Designing a minibinder against a putative prophage repressor

A tryptophan stands on a short helix of our target, a putative prophage repressor from Vibrionaceae. Valine and isoleucine share that helix, and lysines and a histidine lie on nearby strands and loops.

The target sequence is: MKTIEEVRLLNARTLLARYKTLSEFANVLDRSATQISRVMGKNPTKTIGSKLARHIERCTSMQTGWLDLDHSRATNTVDQKEAYSPTTTPVREVPIISWVQASIFCCSEPQVIPANSEMIFCPTLGASERTFALRVVGDSMTNPYGRSYPEGTIIFVDPLKEASVGKRVLAKTIKGHTFKQLAENEYGEKYLKPLNPSYRPILEDGIEVCGVVIGSYNPE

Our 66-residue starting binder is: NEIDVEKMSTEELKRRIMELVKENDENQESIHLFSRLFSELKKRRGENPEGFKEFIDEIFEVLEEQ

This is the structural model for those sequences.
């Protein structure tokens, strides 16, 4: 079993290897080469504490806590010749936009994000660069019997994701833009289904899917 | 009563849209009304495409001030 200090050292050396020299890595960390050599050099004399670990993660764009995880354990159940490589998939920040902005985007207008936009990290990896967040309005997607999106829930919408039956979508109808589940009747005709059983389905021709909901976050 | 957006002048559409943007009320009725008004204005885009673009810019300027 490795100590947390041993795990941090191994991970820090993995990051160091991405740079030409220890001095270059120290510059990225805004630290002296002497300080960095003491914690992760050939003969370290100090350990990497929590504050430094978080700092290294921020400077190298790793997720919080990455330095504390034993990435070598991922190879314990596979062929020992198959090398484990840590991945650095950045968590994408997306704007929380208004329904006004969402309606404009759904009409194929350019996605212009105001400079004062609130930003939030999207929890779904692989979100496209066009992904945005919306706050749910109303209770048509509030469901006591399963998947539920109560008013105030933040949904993450990816307009570049292909819609399919069973997905939650942002869609345009004759009566306006709405958040619903894409569904199909026994004849193969698509319609929009509210998850709240008190609401009726939307059975219109001309439903236009604007984006697929790829995640949600229910703030307090 | 539902508003008949097809009978509104382009100037009436723009005025009502901007009122909704400035009010910034996010309820189902306001969301639906904005969507209907904006969709109708976009249908008329071909009459004055540069004016339409300028109006979109105005909307985003107001959103930035909020």
């Amino acid at each position: 079993m490795k100590t947390i200090e041993e795990v941090r050292l191994l991970n820090a050396r993995t990051l160091l290897a991405r740079y030409k020299t220890l001095s270059e890595f120290a510059n990225v960390l805004d630290r002296s080469a002497t300080q960095i050599s003491r914690v992760m050099g050939k003969n370290p004399t100090k350990t990497i504490g929590s504050k430094l670990a978080r700092h290294i993660e921020r400077c190298t764009s790793m997720q919080t806590g990455w330095l504390d995880l034993d990435h070598s354990r991922a190879t314990n159940t596979v062929d020992q010749k198959e090398a484990y490589s840590p991945t650095t998939t950045p968590v994408r920040e997306v704007p929380i936009i208004s329904w006004v902005q969402a309606s404009i985007f759904c009409c194929s207008e350019p996605q212009v994000i105001p400079a004062n936009s609130e930003m939030i990290f999207c929890p779904t990896l692989g979100a496209s660069e066009r992904t945005f967040a919306l706050r749910v309005v109303g209770d048509s997607m509030t469901n006591p019997y399963g998947r539920s999106y109560p008013e105030g829930t933040i949904i993450f919408v990816d307009p570049l994701k292909e819609a399919s039956v069973g997905k939650r979508v942002l869609a345009k109808t004759i009566k306006g833009h709405t958040f619903k589940q894409l569904a199909e009747n026994e004849y193969g005709e698509k319609y929009l289904k509210p998850l709240n059983p008190s609401y009726r389905p939307i059975l219109e021709d001309g439903i236009e899917v604007c984006g697929v909901v790829i995640g949600s976050y229910n703030p307090e | 009563n539902e508003i008949d957006v097809e009978k509104m002048s382009t100037e009436e559409l723009k005025r009502r849209i901007m009122e909704l943007v400035k009010e910034n009320d996010e309820n189902q009725e306001s969301i639906h009304l904005f969507s209907r008004l904006f969709s109708e204005l976009k249908k008329r885009r071909g009459e004055n495409p540069e004016g339409f673009k300028e109006f979109i810019d105005e909307i985003f300027e107001v959103l930035e001030e909020q």

All structures here are computed, and each outcome comes from comparing modelled interfaces rather than from measurement. Every trial mutates the parent, the best binder so far.

What happens with Glu26 to Trp and Gln66 to Thr? Both are loop residues. Glu26 lies against the target's Ser98 and Trp99 and hydrogen-bonds to the Trp99 backbone, while Gln66 grazes target Asn116.

Prediction: The variant is expected to be a much weaker binder. No reliable pose emerges, so its contacts are unknown, though losing the glutamate's hydrogen bond is a plausible cause.

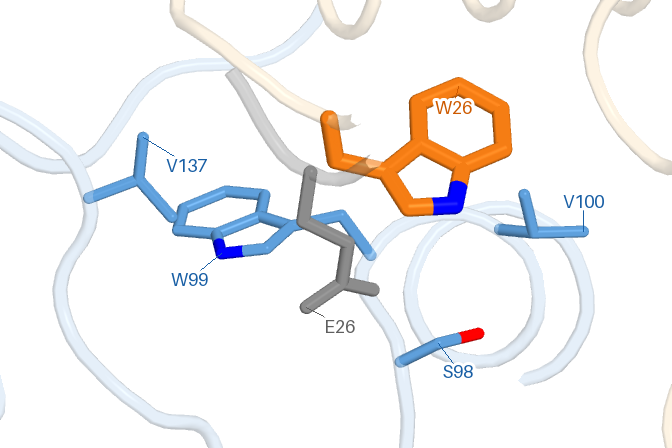
Glu26 to Trp near target Ser98 and Trp99, with the old side chain gray, the new one orange and target residues blue. These views use one predicted model apiece and draw its polar contacts as dashes; the description keeps to bonds found in a majority of the models.

How about Glu26 to Ile with His32 to Phe? Glu26 holds target Trp99, and His32, on the binder's second helix, rests on target Lys175 and Gly176.

Prediction: Predicted binding is weaker. Phe32 adds target Thr178 to its contacts, but Ile26 meets only target Val137. Extra packing may not repay the lost hydrogen bond.

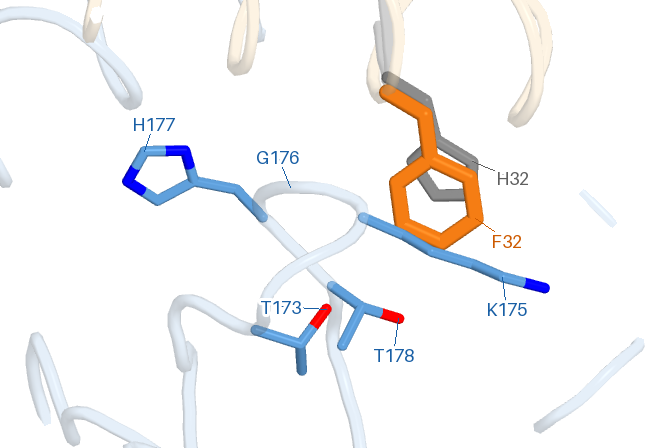
His32 to Phe beside target Lys175, Gly176 and Thr178.

Suppose we try Gln28 to Glu and His32 to Gln? Gln28 sits against the target's Val137 and Gly138, and His32 against its Lys175 and Gly176.

Prediction: The pair is expected to help, and this design becomes the parent. Glu28 only brushes target Val137 and Ser140, and Gln32 keeps just Lys175. These lighter contacts do not explain the gain.

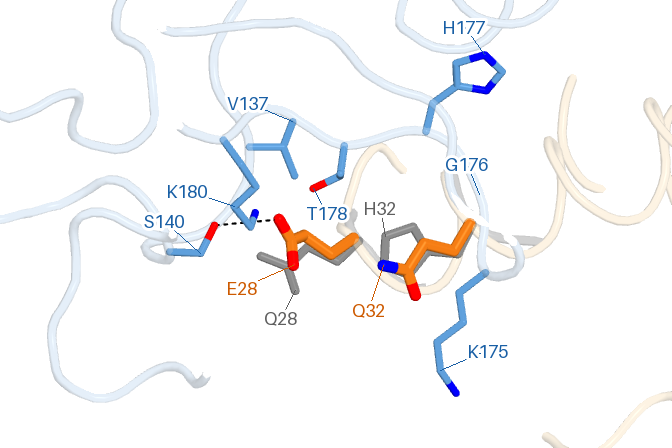
Gln28 to Glu and His32 to Gln near target Val137, Ser140 and Lys175.

What of Ile31 to Tyr with Phe52 to Lys? Ile31 nestles against target Trp99 and Val137, while Phe52, on the binder's third helix, touches target Glu109.

Prediction: These mutations are predicted to destabilize the complex greatly. Tyr31 keeps both partners, but Lys52 finds none. The binder's Glu26 loses Ser98 and its hydrogen bond, and Gln32 loses Lys175, so the larger ring may be displacing its neighbours.

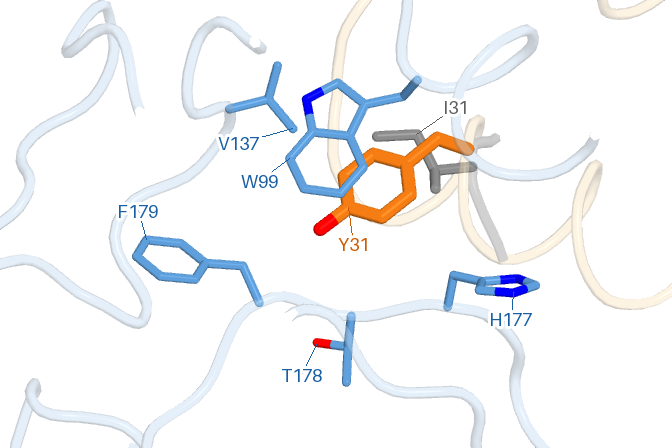
Ile31 to Tyr beside target Trp99 and Val137.

What follows from Gln32 to Tyr and Glu64 to Leu? Gln32 touches target Lys175. Glu64, on the third helix, meets target Pro114 and makes a backbone hydrogen bond to target Asn116.

Prediction: Together they are expected to hurt. Tyr32 adds target Gly176, and Leu64 keeps Pro114 but loses the hydrogen bond, which may account for the decline.

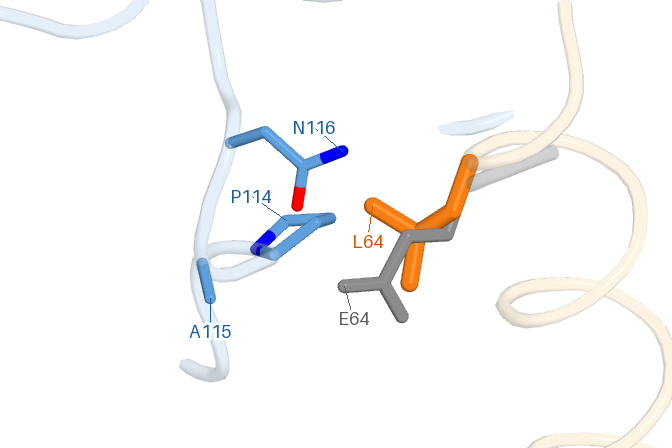
Glu64 to Leu near target Pro114 and Asn116.

What does Phe60 to Asp do? This third-helix ring lies against the target's Gln101, Ile104 and Val112.

Prediction: Predicted binding is far weaker. Asp60 has no lasting contact with the target. A short, charged side chain probably cannot replace a ring on such a greasy surface.

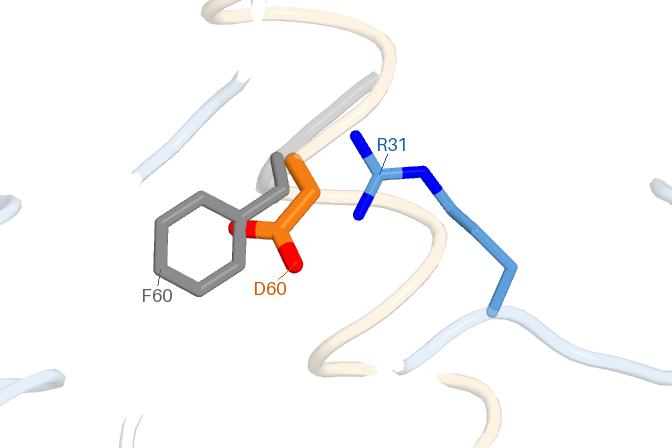
Phe60 to Asp with target Arg31 drawn, the old binder laid onto the new pose.

And Gln32 to Tyr paired with Ser39 to Ala? Gln32 leans on target Lys175, and Ser39, farther along the second helix, hydrogen-bonds to target Lys172.

Prediction: This is expected to be a weaker binder. Tyr32 shifts to target Gly176, Ala39 hardly reaches Lys172, and the binder's Leu63 leaves target Val100. The missing hydroxyl may matter, although every variant with a Phe or Tyr at 32 has also fallen behind.

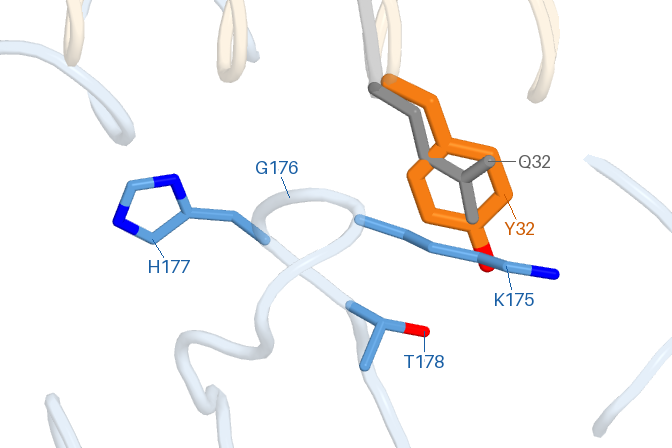
Gln32 to Tyr near target Lys175 and Gly176.

What if we combine Glu26 to Ala and Phe60 to Trp? Glu26 engages target Ser98 and Trp99, while Phe60 covers target Gln101, Ile104 and Val112.

Prediction: The combination is expected to hurt badly, and the binder cannot be placed with confidence. Alanine lacks glutamate's hydrogen-bonding side chain and tryptophan may be too bulky, but we cannot separate the two.

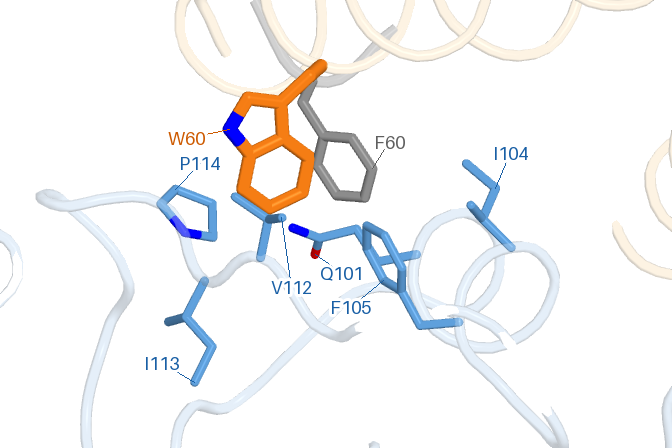
Phe60 to Trp among target Gln101, Ile104 and Val112.

What difference does Phe34 to Tyr make? From the second helix, Phe34 presses on the target's Val100, Ser103 and Ile104.

Prediction: This single mutation is predicted to destabilize the complex severely. Tyr34 retains only Val100, and the binder's Glu64 loses its bond to target Asn116. The site seems to lack room for even an added hydroxyl.

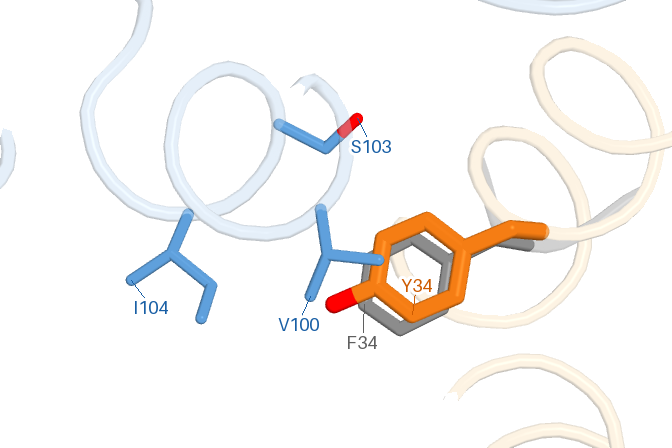
Phe34 to Tyr beside target Val100, Ser103 and Ile104.

How do Asn27 to Arg and Arg36 to Trp fare? Asn27, in a loop, skims target Vall37's side of the site, and Arg36, on the second helix, lies along target Lys175.

Prediction: Much weaker binding is predicted, with no trustworthy pose to inspect. A rigid ring may follow the lysine less well than a flexible arginine, though either mutation could be responsible.

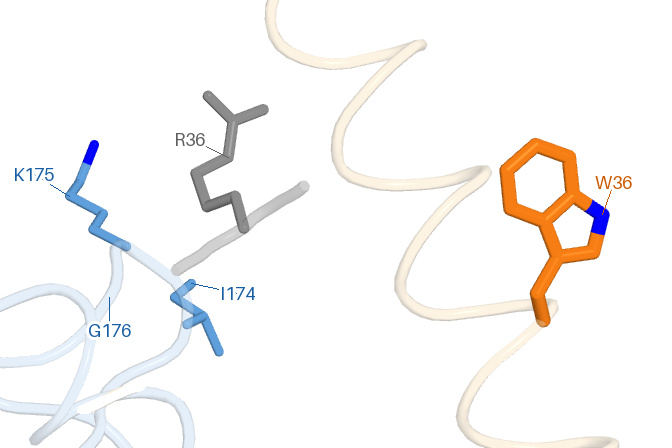
Arg36 to Trp near target Lys175, the variant laid onto the earlier design's pose.

What about Lys42 to Arg with Leu63 to Ala? Lys42, on the second helix, touches target Cys107, hydrogen-bonds to its backbone and forms a salt bridge with target Glu109. Leu63, on the third, contacts target Val100 and Gln101.

Prediction: We expect a far weaker binder. Arg42 keeps the salt bridge but bonds to the target's Ile104 backbone instead, and Ala63 loses contact. The binder's Ile56 gains Ile104, while Glu26 loses Ser98 and its hydrogen bond and Phe38 loses Cys107. The whole binder may have shifted.

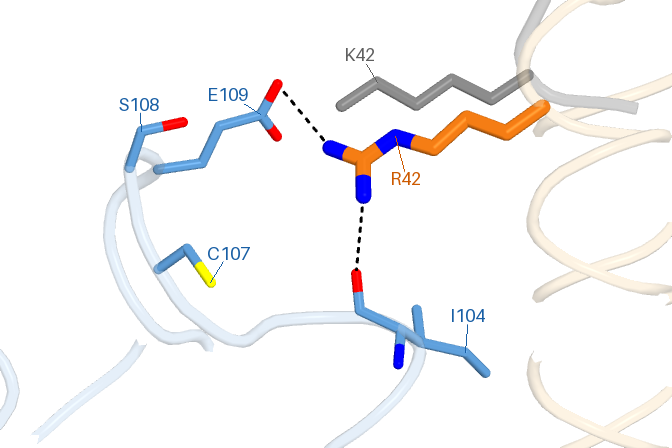
Lys42 to Arg near target Ile104, Cys107 and Glu109.

What would Leu63 to Ile do? The leucine rests on target Val100 and Gln101.

Prediction: The mutation is predicted to stabilize the complex, and it is carried into the parent. Ile63 touches only Gln101. Its branching may fit better, but the contacts alone do not show why.

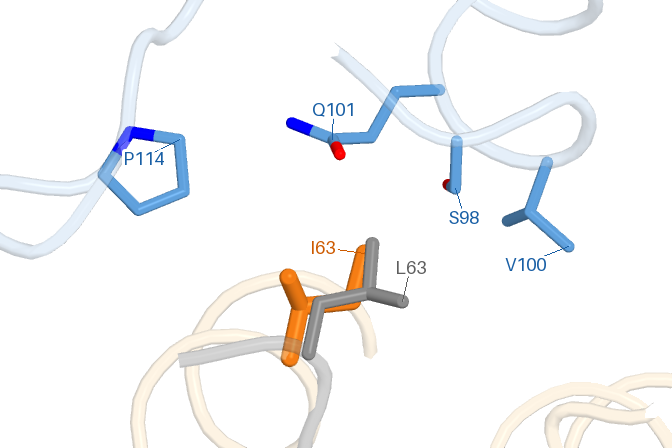
Leu63 to Ile beside target Val100 and Gln101.

Where do Ser35 to Asn and Phe38 to Ile lead? Both sit on the second helix. Ser35 touches target Gly176 and His177, hydrogen-bonding to the histidine's backbone and side chain. Phe38 covers target Ile104 and Cys107.

Prediction: Predicted binding is much weaker. Asn35 keeps Gly176 but bonds to target Ser103, which Ile38 also touches. The binder's Lys42 moves its bonding from Cys107 to Ser103 and Ile104, Arg36 leaves Lys175, and Ser39 loses its bond to Lys172. The helix appears to slip out of register.

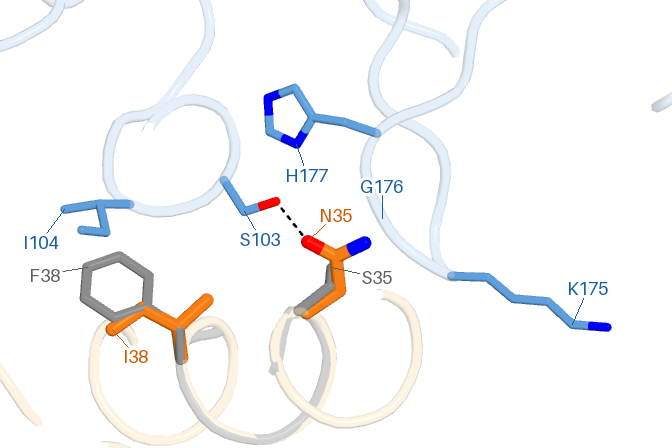
Ser35 to Asn and Phe38 to Ile near target Ser103, Ile104 and His177, the old binder laid onto the new pose.

What comes of Lys42 to His and Glu64 to Ala? In this parent, Lys42 touches target Cys107 and bonds to its backbone. Glu64 meets target Pro114 and has its backbone bond to Asn116.

Prediction: The result is expected to be a stronger binder, and both mutations pass to the parent. Those contacts all survive, and His42 also touches and hydrogen-bonds to target Glu109. That may outweigh the binder's Arg45 losing its salt bridge to Glu109 and Ile59 leaving target Ile104, though Ala64 could also contribute.

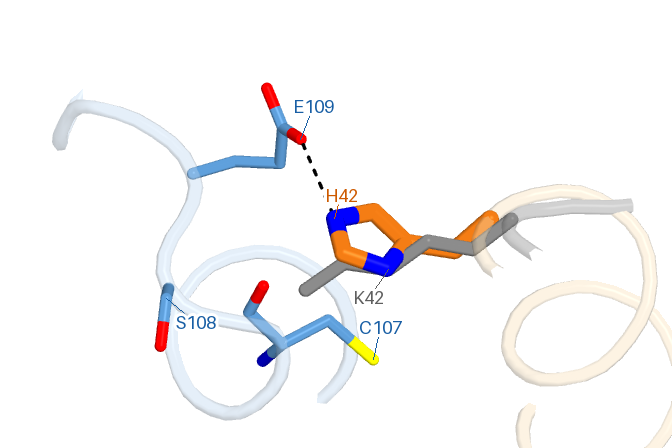
Lys42 to His beside target Cys107 and Glu109.

How does the binder take Phe38 to Val and Ala64 to Ser? Phe38 spans target Ile104 and Cys107, while Ala64 engages target Pro114 and Asn116.

Prediction: The pair is expected to hurt considerably. Ser64 preserves its contacts, but Val38 scarcely reaches either partner. The binder's Ile59 and Phe60 gain target Ile104 and Gln101 respectively, apparently too little to replace the ring.

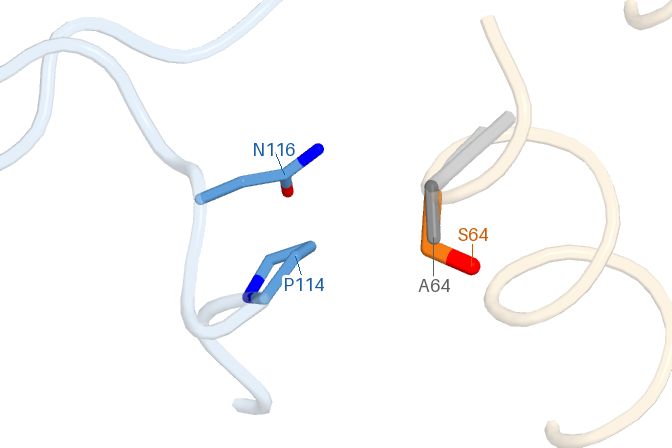
Ala64 to Ser near target Pro114 and Asn116.

What happens with Phe34 to Trp and Ser39 to Thr? Phe34 contacts target Val100, Ser103 and Ile104, and Ser39 bonds to target Lys172.

Prediction: They are predicted to destabilize the complex markedly. Trp34 keeps its partners and adds a hydrogen bond to Ser103, but Thr39 merely grazes Lys172 and target His177, and the binder's Ala64 loses its bond to Asn116. Added bulk may be prying the surfaces apart.

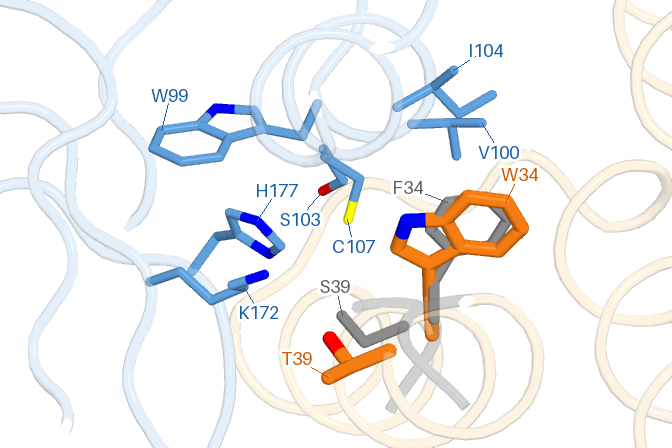
Phe34 to Trp and Ser39 to Thr near target Ser103, Ile104 and Lys172.

And if we make Arg16 to Tyr with Ala64 to Asp? Arg16, on the first helix, has no stable target contact. Ala64 meets target Pro114 and Asn116.

Prediction: Weaker binding is predicted. Tyr16 also stays clear of the target, and Asp64 keeps Pro114 without the backbone bond. The binder's Gln32 and Phe60 lose target Lys175 and Phe105 respectively. Aspartate may disturb the helix end, though it is not tested alone.

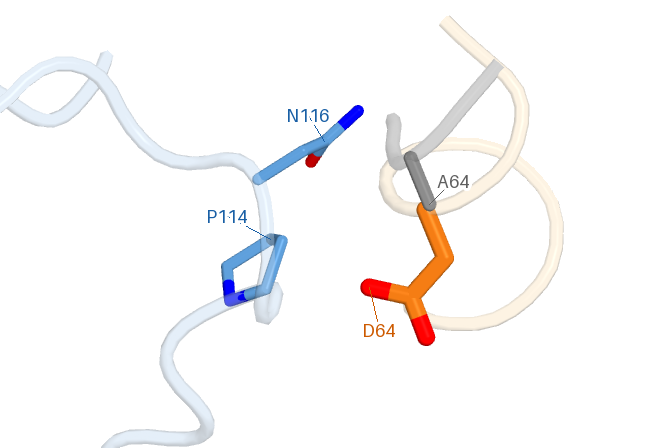
Ala64 to Asp near target Pro114 and Asn116.

What does Arg36 to Tyr bring? The arginine runs alongside target Lys175.

Prediction: This mutation is expected to hurt. Tyr36 only skims target Ile174, Lys175 and Gly176, and the binder's Gln32 loses Lys175. A flexible chain seems to suit this loop better than a ring.

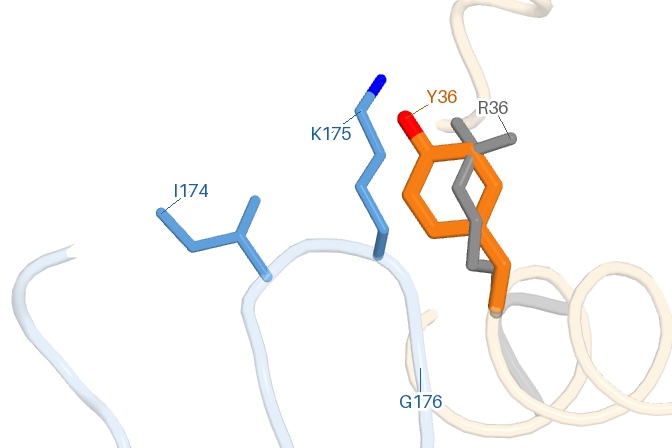
Arg36 to Tyr beside target Ile174, Lys175 and Gly176.

The best design overall carries Gln28 to Glu, His32 to Gln, Lys42 to His, Leu63 to Ile and Glu64 to Ala. It is expected to be a far stronger binder than the start, and its interface is modelled with confidence.

Its sequence is: NEIDVEKMSTEELKRRIMELVKENDENEESIQLFSRLFSELHKRRGENPEGFKEFIDEIFEVIAEQ

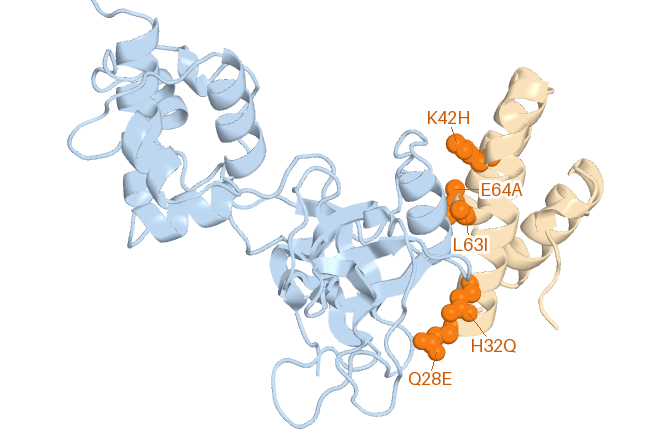
The whole final complex, target pale blue and binder pale orange, with side chains that differ from the start as orange spheres.

So what does this target want? The predictions favor a closely fitted hydrophobic centre, with the binder's Phe34, Phe38 and Phe60 gathered around target Ile104, its Ile31 against target Trp99, and its Ile63 against target Gln101.

Around that centre they favor polar partners: the binder's Glu26 for the target's Trp99 backbone, small serines at 35 and 39 for target His177 and Lys172, and His42 for target Cys107 and Glu109. Flexible Gln32 and Arg36 suit target Lys175, and a small Ala64 sits by target Pro114 with its backbone bond to Asn116 intact.

They disfavor enlarging the ring at binder position 34, shrinking it at 38, placing a charge at 60, and adding bulky aromatics at 32 or 36. The evidence is clearest at 34, 36, 60 and 63, where mutations are tried alone; elsewhere it rests on paired changes.